The target is the head-to-tail adaptor of Cheoctovirus, or possibly one domain of it.

Target sequence: MSDVVERAKADMELWGRTPCVEIEVLTGMTAAEDAYRRAPETVAELVAEVERLRAEKLGLEISESNLLVELRNEVERLRPRVIETVEQLDALPEGSIVEAVIGVPEVKWDGCWYAMTADAFEPDLPAHVLYIPEVGK

Starting binder sequence: SAAEAALLLRLRTLFTEGMREGHKFHARRVAVDNNGGLSDEEKERRKDPIRAEMRVYEDDWSRQVREAAAALMALQ

Predicted structure:
């Protein structure tokens, strides 16, 4: 058993039942006697501090885990994407810019794809994403 | 940010100017096609340099779009 906090708690329970009157024979000897008489309170304070630190550590680990998930999701959203299907192409937001492997950059305006030609036309697939607008901006 | 707004304006300008220039290249080719005094062979000979000029413009235009889009993505 390596849980010193649980052992400290058990000792605290025993100290609470056993009066320290028999230790008073050493009264007036030294600061060591005062330290001994304070031991139950010191141990209780240490236990409380260890438990506070364990709770803080757990909270930080949860926060770190949540942040890592959020960052991983953000990296995936920002990764340059290859568009391979018409469904993926149609799902791109207004203002997105893609470029077919053989082709020129095109922008999505009013639900249509435009390049430097007068006529709207869908890019060939596969196409690379050059830019995707942020949602809401 | 001011930098993002400037890049978005640059991209909008690149596409609007690109489509305008593309329309001009197309109109020049149509004018050749509408010349009733030219054989089909002569029409193609006159359109070839227009196509070559358009390709040069298109390559430079595409480079500028790629650069502006990359810069904009880097700011996000």
């Amino acid at each position: 058993m390596s849980d010193v906090v649980e052992r400290a708690k058990a000792d605290m329970e025993l100290w609470g039942r056993t009066p320290c009157v028999e230790i008073e024979v050493l009264t007036g000897m030294t600061a060591a006697e005062d330290a001994y008489r304070r031991a139950p309170e010191t141990v209780a304070e240490l236990v409380a501090e260890v438990e506070r630190l364990r709770a803080e550590k757990l909270g930080l680990e949860i926060s770190e885990s949540n942040l890592l998930v959020e960052l991983r999701n953000e990296v995936e959203r920002l990764r340059p994407r290859v568009i391979e299907t018409v469904e993926q192409l149609d799902a791109l937001p207004e203002g997105s810019i893609v470029e077919a492997v053989i082709g020129v950059p095109e922008v999505k305006w009013d639900g249509c794809w435009y390049a430097m030609t007068a006529d709207a036309f869908e890019p060939d697939l596969p196409a690379h994403v050059l830019y995707i607008p942020e949602v809401g901006k | 940010s001011a930098a993002e707004a400037a890049l978005l304006l640059r991209l909008r300008t690149l596409f609007t100017e690109g489509m305008r220039e593309g329309h001009k290249f197309h109109a020049r080719r149509v004018a050749v096609d509408n010349n009733g005094g030219l054989s089909d062979e002569e029409k193609e000979r006159r359109k070839d340099p227009i196509r070559a000029e358009m390709r040069v413009y298109e390559d430079d235009w595409s480079r500028q779009v790629r650069e502006a889009a990359a810069a904009l993505m880097a700011l996000q």

Nothing here was measured: every structure and every effect on binding is a computed prediction.

In this binder, F15Y+E58L+Q76Y was predicted to reduce binding sharply. The reference, at this stage the starting design, had F15 of its first helix nestled among target I97, P105, E106, V107 and W109. Binder E58, on the second helix, met target V104 and M116, and the terminal Q76 met target E134. The variant could not be placed reliably on the target. A tyrosine hydroxyl may have been costly in the largely nonpolar surroundings of position 15, but any of the mutations could have been responsible.

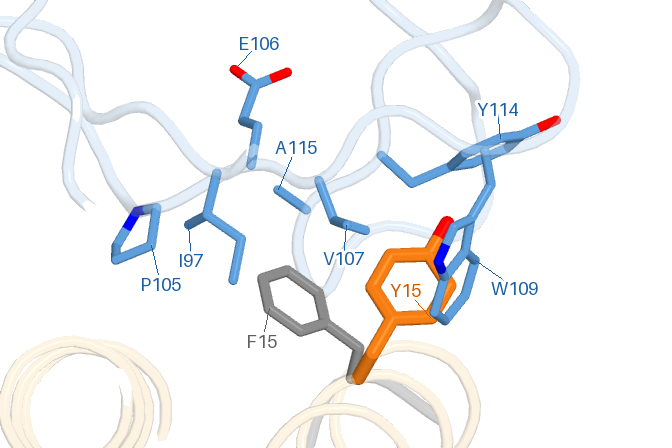
F15Y, overlaid on the earlier design's pose near target I97, P105, V107 and W109, with the old side chain gray, the new one orange and target residues blue. Each close-up shows one of several predicted models, with close polar atoms joined by dashes; some don't hold up in repeat predictions, and the text doesn't count them.

Predicted binding after L8K+E58D+L72Q was much weaker. In the reference, binder L8 and L72, one from each helix, both rested against target Y131. The variant made both polar and shortened the acidic side chain facing target V104 and M116. No dependable binding arrangement emerged, so the loss could not be traced to any one position.

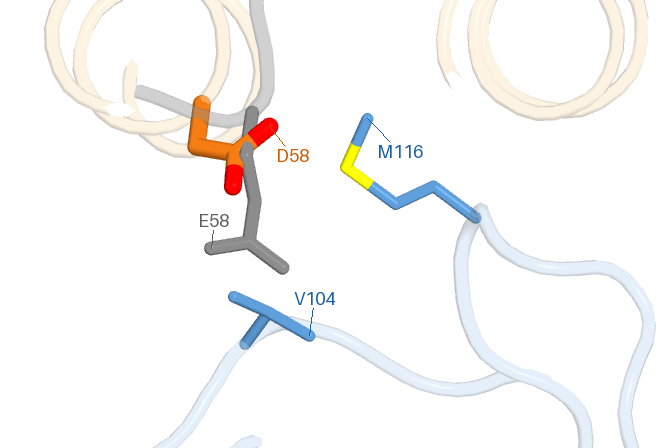
E58D beside target V104 and M116.

After M19F, the binder was expected to bind more loosely. Binder M19, on the first helix, had reached target W109, Y114 and M116, whereas phenylalanine kept only Y114 and M116. Binder F15 also lost target W109, and binder W61 lost target V104 and A115. The rigid ring probably fitted less well than flexible methionine and disturbed the aromatic residues around it.

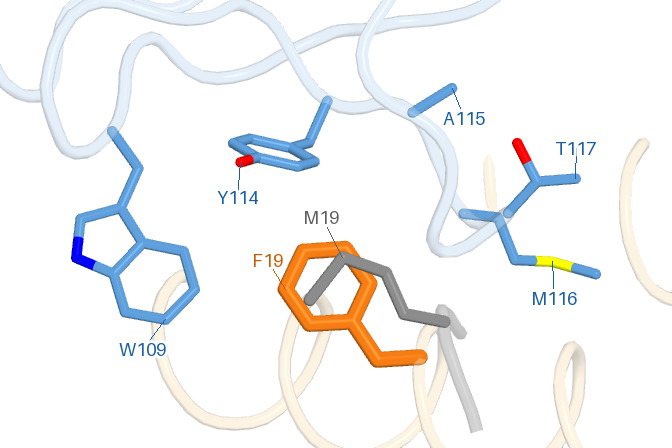
M19F among target W109, Y114 and M116.

According to the structural model, Y57R increased binding to the target. Binder Y57, on the second helix, had lain against target M116, which arginine only grazed. Elsewhere, binder E21 and F25 gained contact with M116 and binder H26 with target A118, although binder W61 lost target V104. Removing the ring may have let the first helix settle closer to this target loop. The variant became the reference.

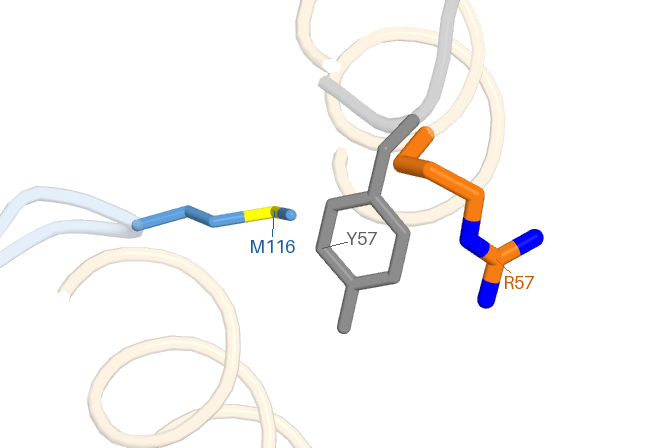
Y57R next to target M116.

In this binder, M19A+E58R caused a large drop in predicted binding. Alanine gave up the contacts of binder M19 with target W109 and Y114 and merely brushed A115, M116 and T117. Binder R58 kept target V104 but lost M116, and binder F15 again lost target W109. A gap left by the small alanine was a plausible cause, though arginine may have contributed.

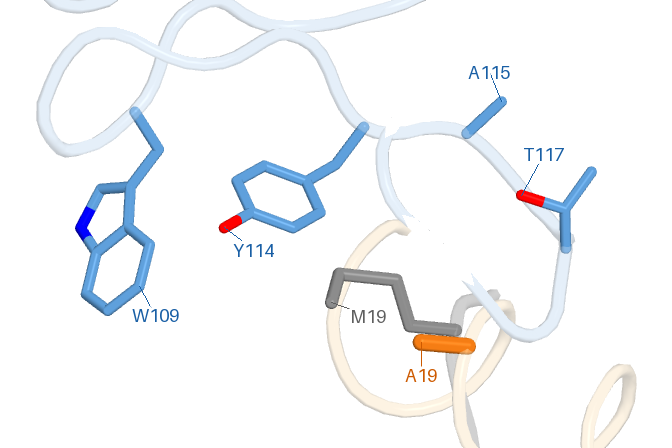
M19A with target W109, Y114, A115 and T117.

Binding after R57T+E58K was computed to be about the same. Binder T57 made fuller contact with target M116 than arginine had, while binder F25 lost it. Binder K58 met target V104 and M116 just as glutamate had, suggesting that a negative charge was not essential there and that the side chain's hydrocarbon stem could supply the contact. The reference was kept.

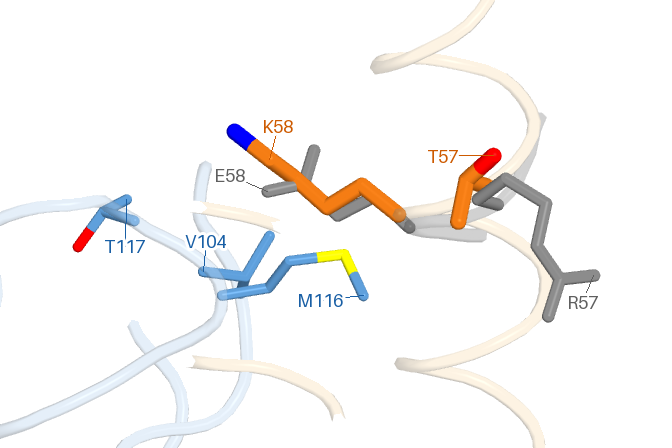
R57T+E58K near target V104, M116 and T117.

After E58N+Q76S, the binder was expected to bind far more loosely. Both mutations shortened polar side chains, at binder position 58 facing target V104 and M116 and at position 76 facing target E134. Lost reach could explain the result, but the model found no trustworthy placement from which to separate the two effects.

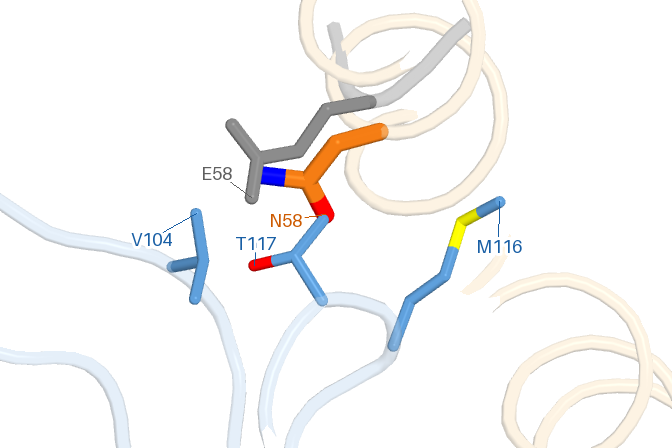
E58N alongside target V104, M116 and T117.

According to the structural model, E58G+V65L+R66H greatly decreased binding. On the reference's second helix, V65 touched target P105 and R66 formed a salt bridge with target E99. Histidine, shorter and mostly neutral, is a poor substitute in such a bridge, while leucine adds bulk and glycine tends to destabilize helices. Each was a possible cause, since the variant's position on the target was uncertain.

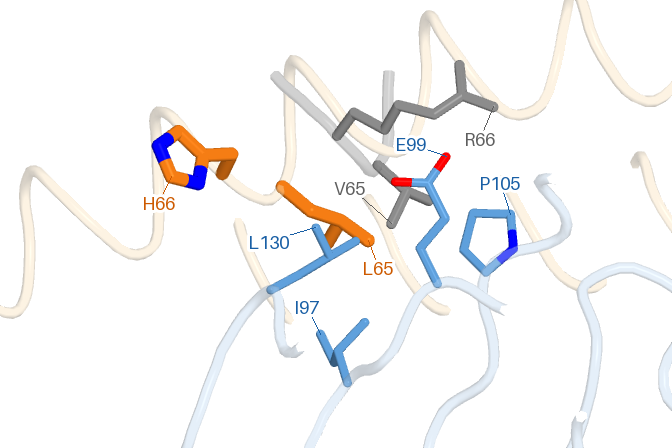
V65L+R66H with target I97, E99, P105 and L130.

In this binder, E21R+L72K was predicted to weaken binding severely. Binder E21 had contacted target M116, and binder L72 had covered target Y131. No reliable complex was obtained. This was the second unfavorable variant with a polar replacement for L72, consistent with a preference for a hydrophobic partner at Y131, although neither changed that position alone.

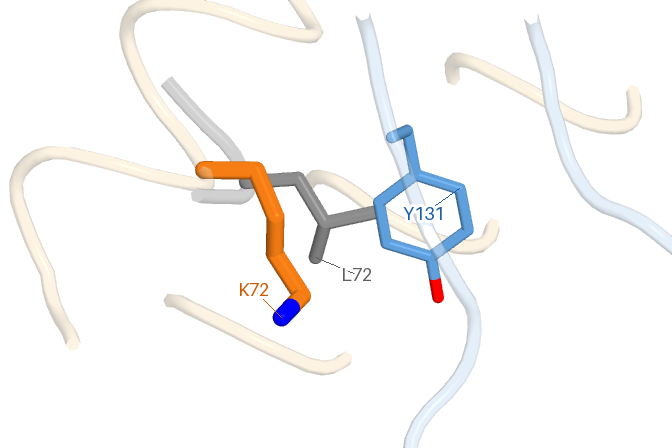
L72K facing target Y131.

Modelled binding after L11F fell steeply. Binder L11, on the first helix, had sat against target I97, a strand residue also contacted by binder F15. With phenylalanine, the binder no longer docked convincingly. This single mutation kept the position hydrophobic, so the size or shape of the ring was the likely problem.

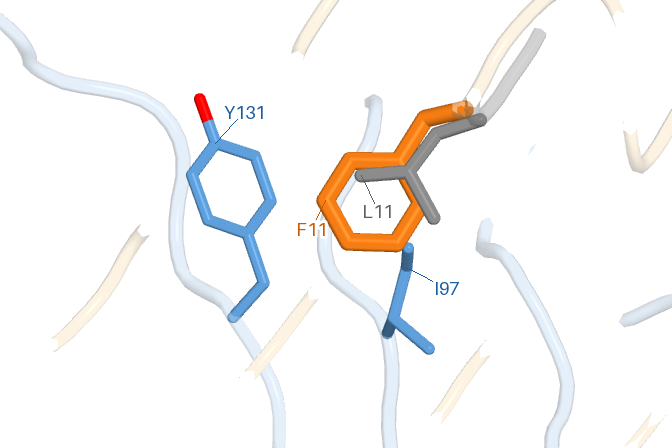
L11F near target I97 and Y131.

After E21Q+E58Q, the binder was predicted to bind more tightly. Both mutations replaced an acid with a neutral amide of similar size. Binder Q21 stayed against target M116, while binder Q58 lost target V104 but kept M116 and formed a hydrogen bond to its backbone. Binder F25 lost its contact with M116. Unlike charged glutamate, glutamine can donate a hydrogen bond, and it is easier to bury beside a nonpolar residue. That may explain the gain, though neither mutation was tested alone. Both were carried into the new reference.

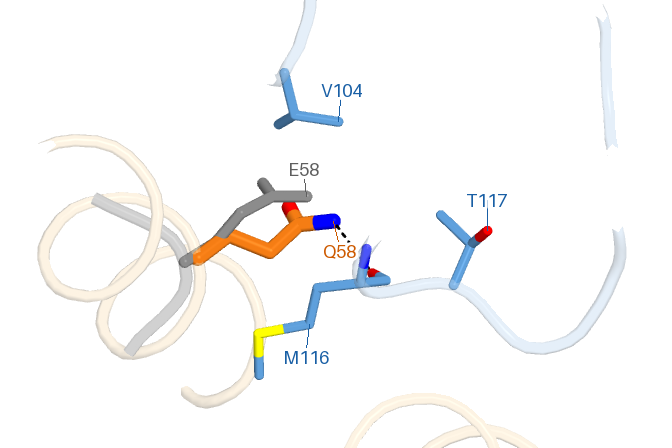
E58Q with target V104, M116 and T117.

According to the structural model, T13E left binding essentially unaffected. Neither threonine nor glutamate at this position of the binder's first helix made lasting contact with the target, which probably explained the tolerance. Binder T16 lost target W109 without evident cost. The mutation was not retained.

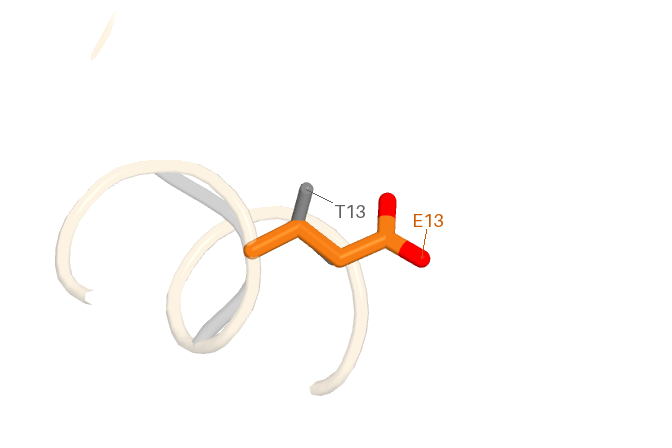
T13E, with no target residue close enough to be drawn.

In this binder, E4M+L8K+H26D boosted predicted binding. Binder E4 had been close to the like-charged target E134, and methionine removed that pairing without making a lasting contact of its own. Binder K8 only skimmed target Y131, and binder D26 touched target A118 as histidine had. Meanwhile, binder F15 gained target Y114, and binder Q76 formed hydrogen bonds to target Y131 and the backbone of E134.

Relief of charge repulsion may have helped the binder's end settle, but the credit could not be divided among the mutations. L8K had also appeared in the much weaker L8K+E58D+L72Q, so that failure did not mean leucine was indispensable at position 8. All three mutations joined the reference.

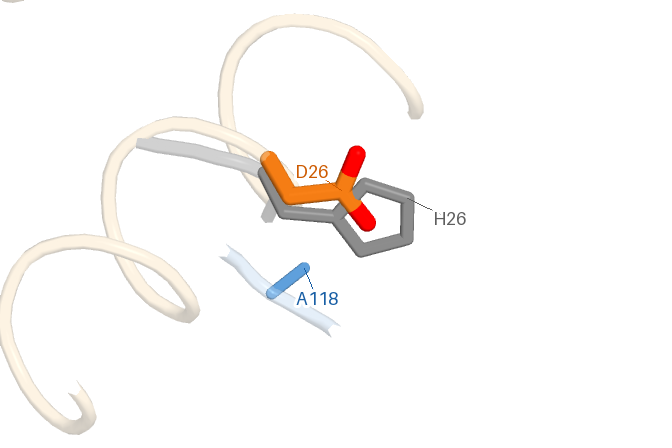
H26D beside target A118.

Predicted binding after R57K was roughly unchanged. Lysine at binder position 57 kept the positive charge and, like arginine, made only glancing contact with target M116. Together with the earlier threonine variant, this suggested that the benefit of Y57R owed more to removing tyrosine than to any specific arginine interaction. R57 stayed.

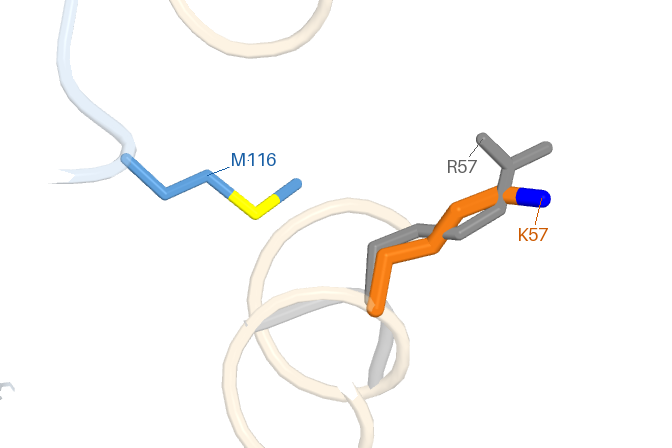
R57K close to target M116.

After R12E, the binder was expected to bind less tightly. In the reference, R12 on the first helix lay against target W109, a contact that glutamate did not maintain. Binder F15 also lost target W109 and Y114, and binder Q76 lost its hydrogen bond to target Y131. Arginine's long, positive side chain suits an electron-rich tryptophan ring, and it may have helped hold the surrounding interface in place.

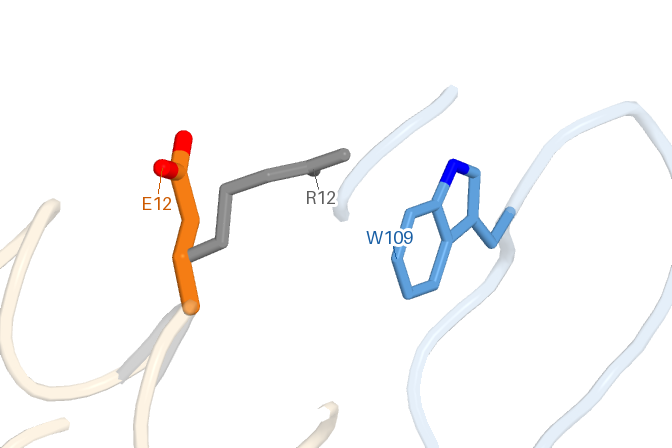
R12E next to target W109.

According to the structural model, W61F decreased binding. Binder W61, on the second helix, had spanned target P105, A115 and M116, but phenylalanine did not reach A115. Binder F15 lost target Y114 as well. New contacts from binder R57 to target M116 and from binder Q58 to target V104 did not compensate. The larger tryptophan ring probably filled the space between these target loops better.

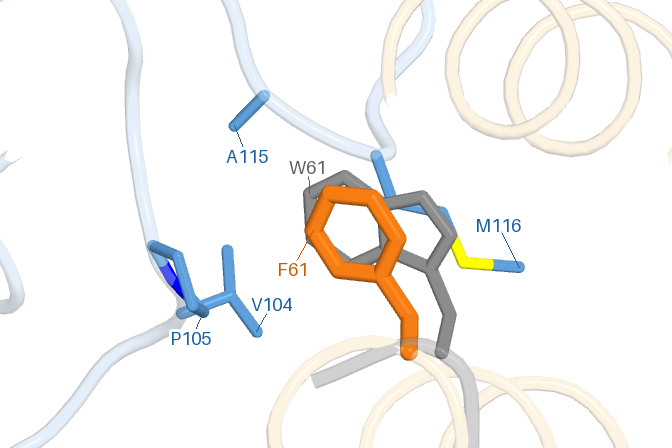
W61F among target V104, P105, A115 and M116.

In this binder, F15L lowered predicted binding. Leucine kept target V107, W109 and Y114 but lost I97, P105 and E106. Binder T16, D26 and W61 lost target W109, A118 and P105, respectively, while binder R57, V65 and R66 gained target M116, I97 and P105. This reshuffling suggested that leucine was too small to replace the phenylalanine ring, and that the binder shifted without recovering the fit. The reference was kept.

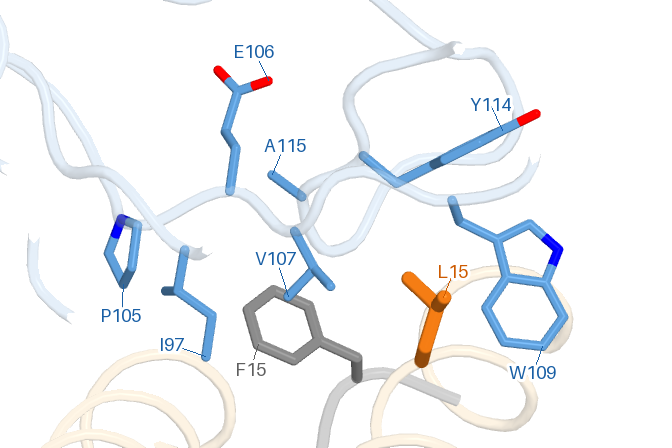
F15L surrounded by target I97, P105, E106, V107, W109 and Y114.

The best design overall therefore carried E4M+L8K+E21Q+H26D+Y57R+E58Q. It was predicted to bind far better than the starting design, and its interface was modelled with confidence.

Final binder sequence: SAAMAALKLRLRTLFTEGMRQGHKFDARRVAVDNNGGLSDEEKERRKDPIRAEMRVRQDDWSRQVREAAAALMALQ

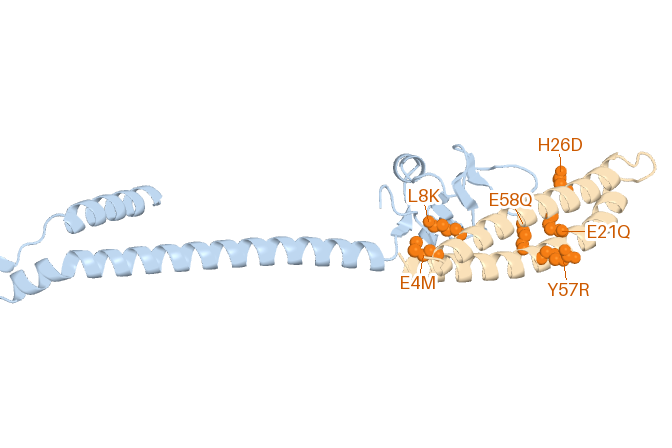
The final complex, with the target pale blue, the binder pale orange and the side chains that differ from the start shown as orange spheres.

The predictions favored a closely fitted hydrophobic center. On the binder, that meant leucine at 11 against target I97, phenylalanine at 15 across the patch from I97 to Y114, flexible methionine at 19 against W109 and Y114, and tryptophan at 61 over P105, A115 and M116. Arginine at binder position 12 was preferred to glutamate beside target W109. Binder S62 and V65 met target P105, A69 met L130, and L72 and M73 covered Y131, though none of these was tested alone.

Around that center, the favored design used polar side chains that could reach the target backbone: binder Q58 to M116, H23 to A118, and Q76 to I132 and E134, with Q76 also bonding to Y131. It kept the salt bridge from binder R66 to target E99 and had neutral residues at binder positions 4 and 21. Binder position 13 tolerated glutamate, and position 57 did as well with lysine as with arginine.

The clearest changes to avoid, according to the predictions, were phenylalanine at binder position 11, 19 or 61, leucine at 15, glutamate at 12 and tyrosine at 57. With less certainty, because they came only in combinations, the predictions also argued against a small residue at 19, short side chains at 58, polar residues at 72, loss of R66 and an acid near target E134.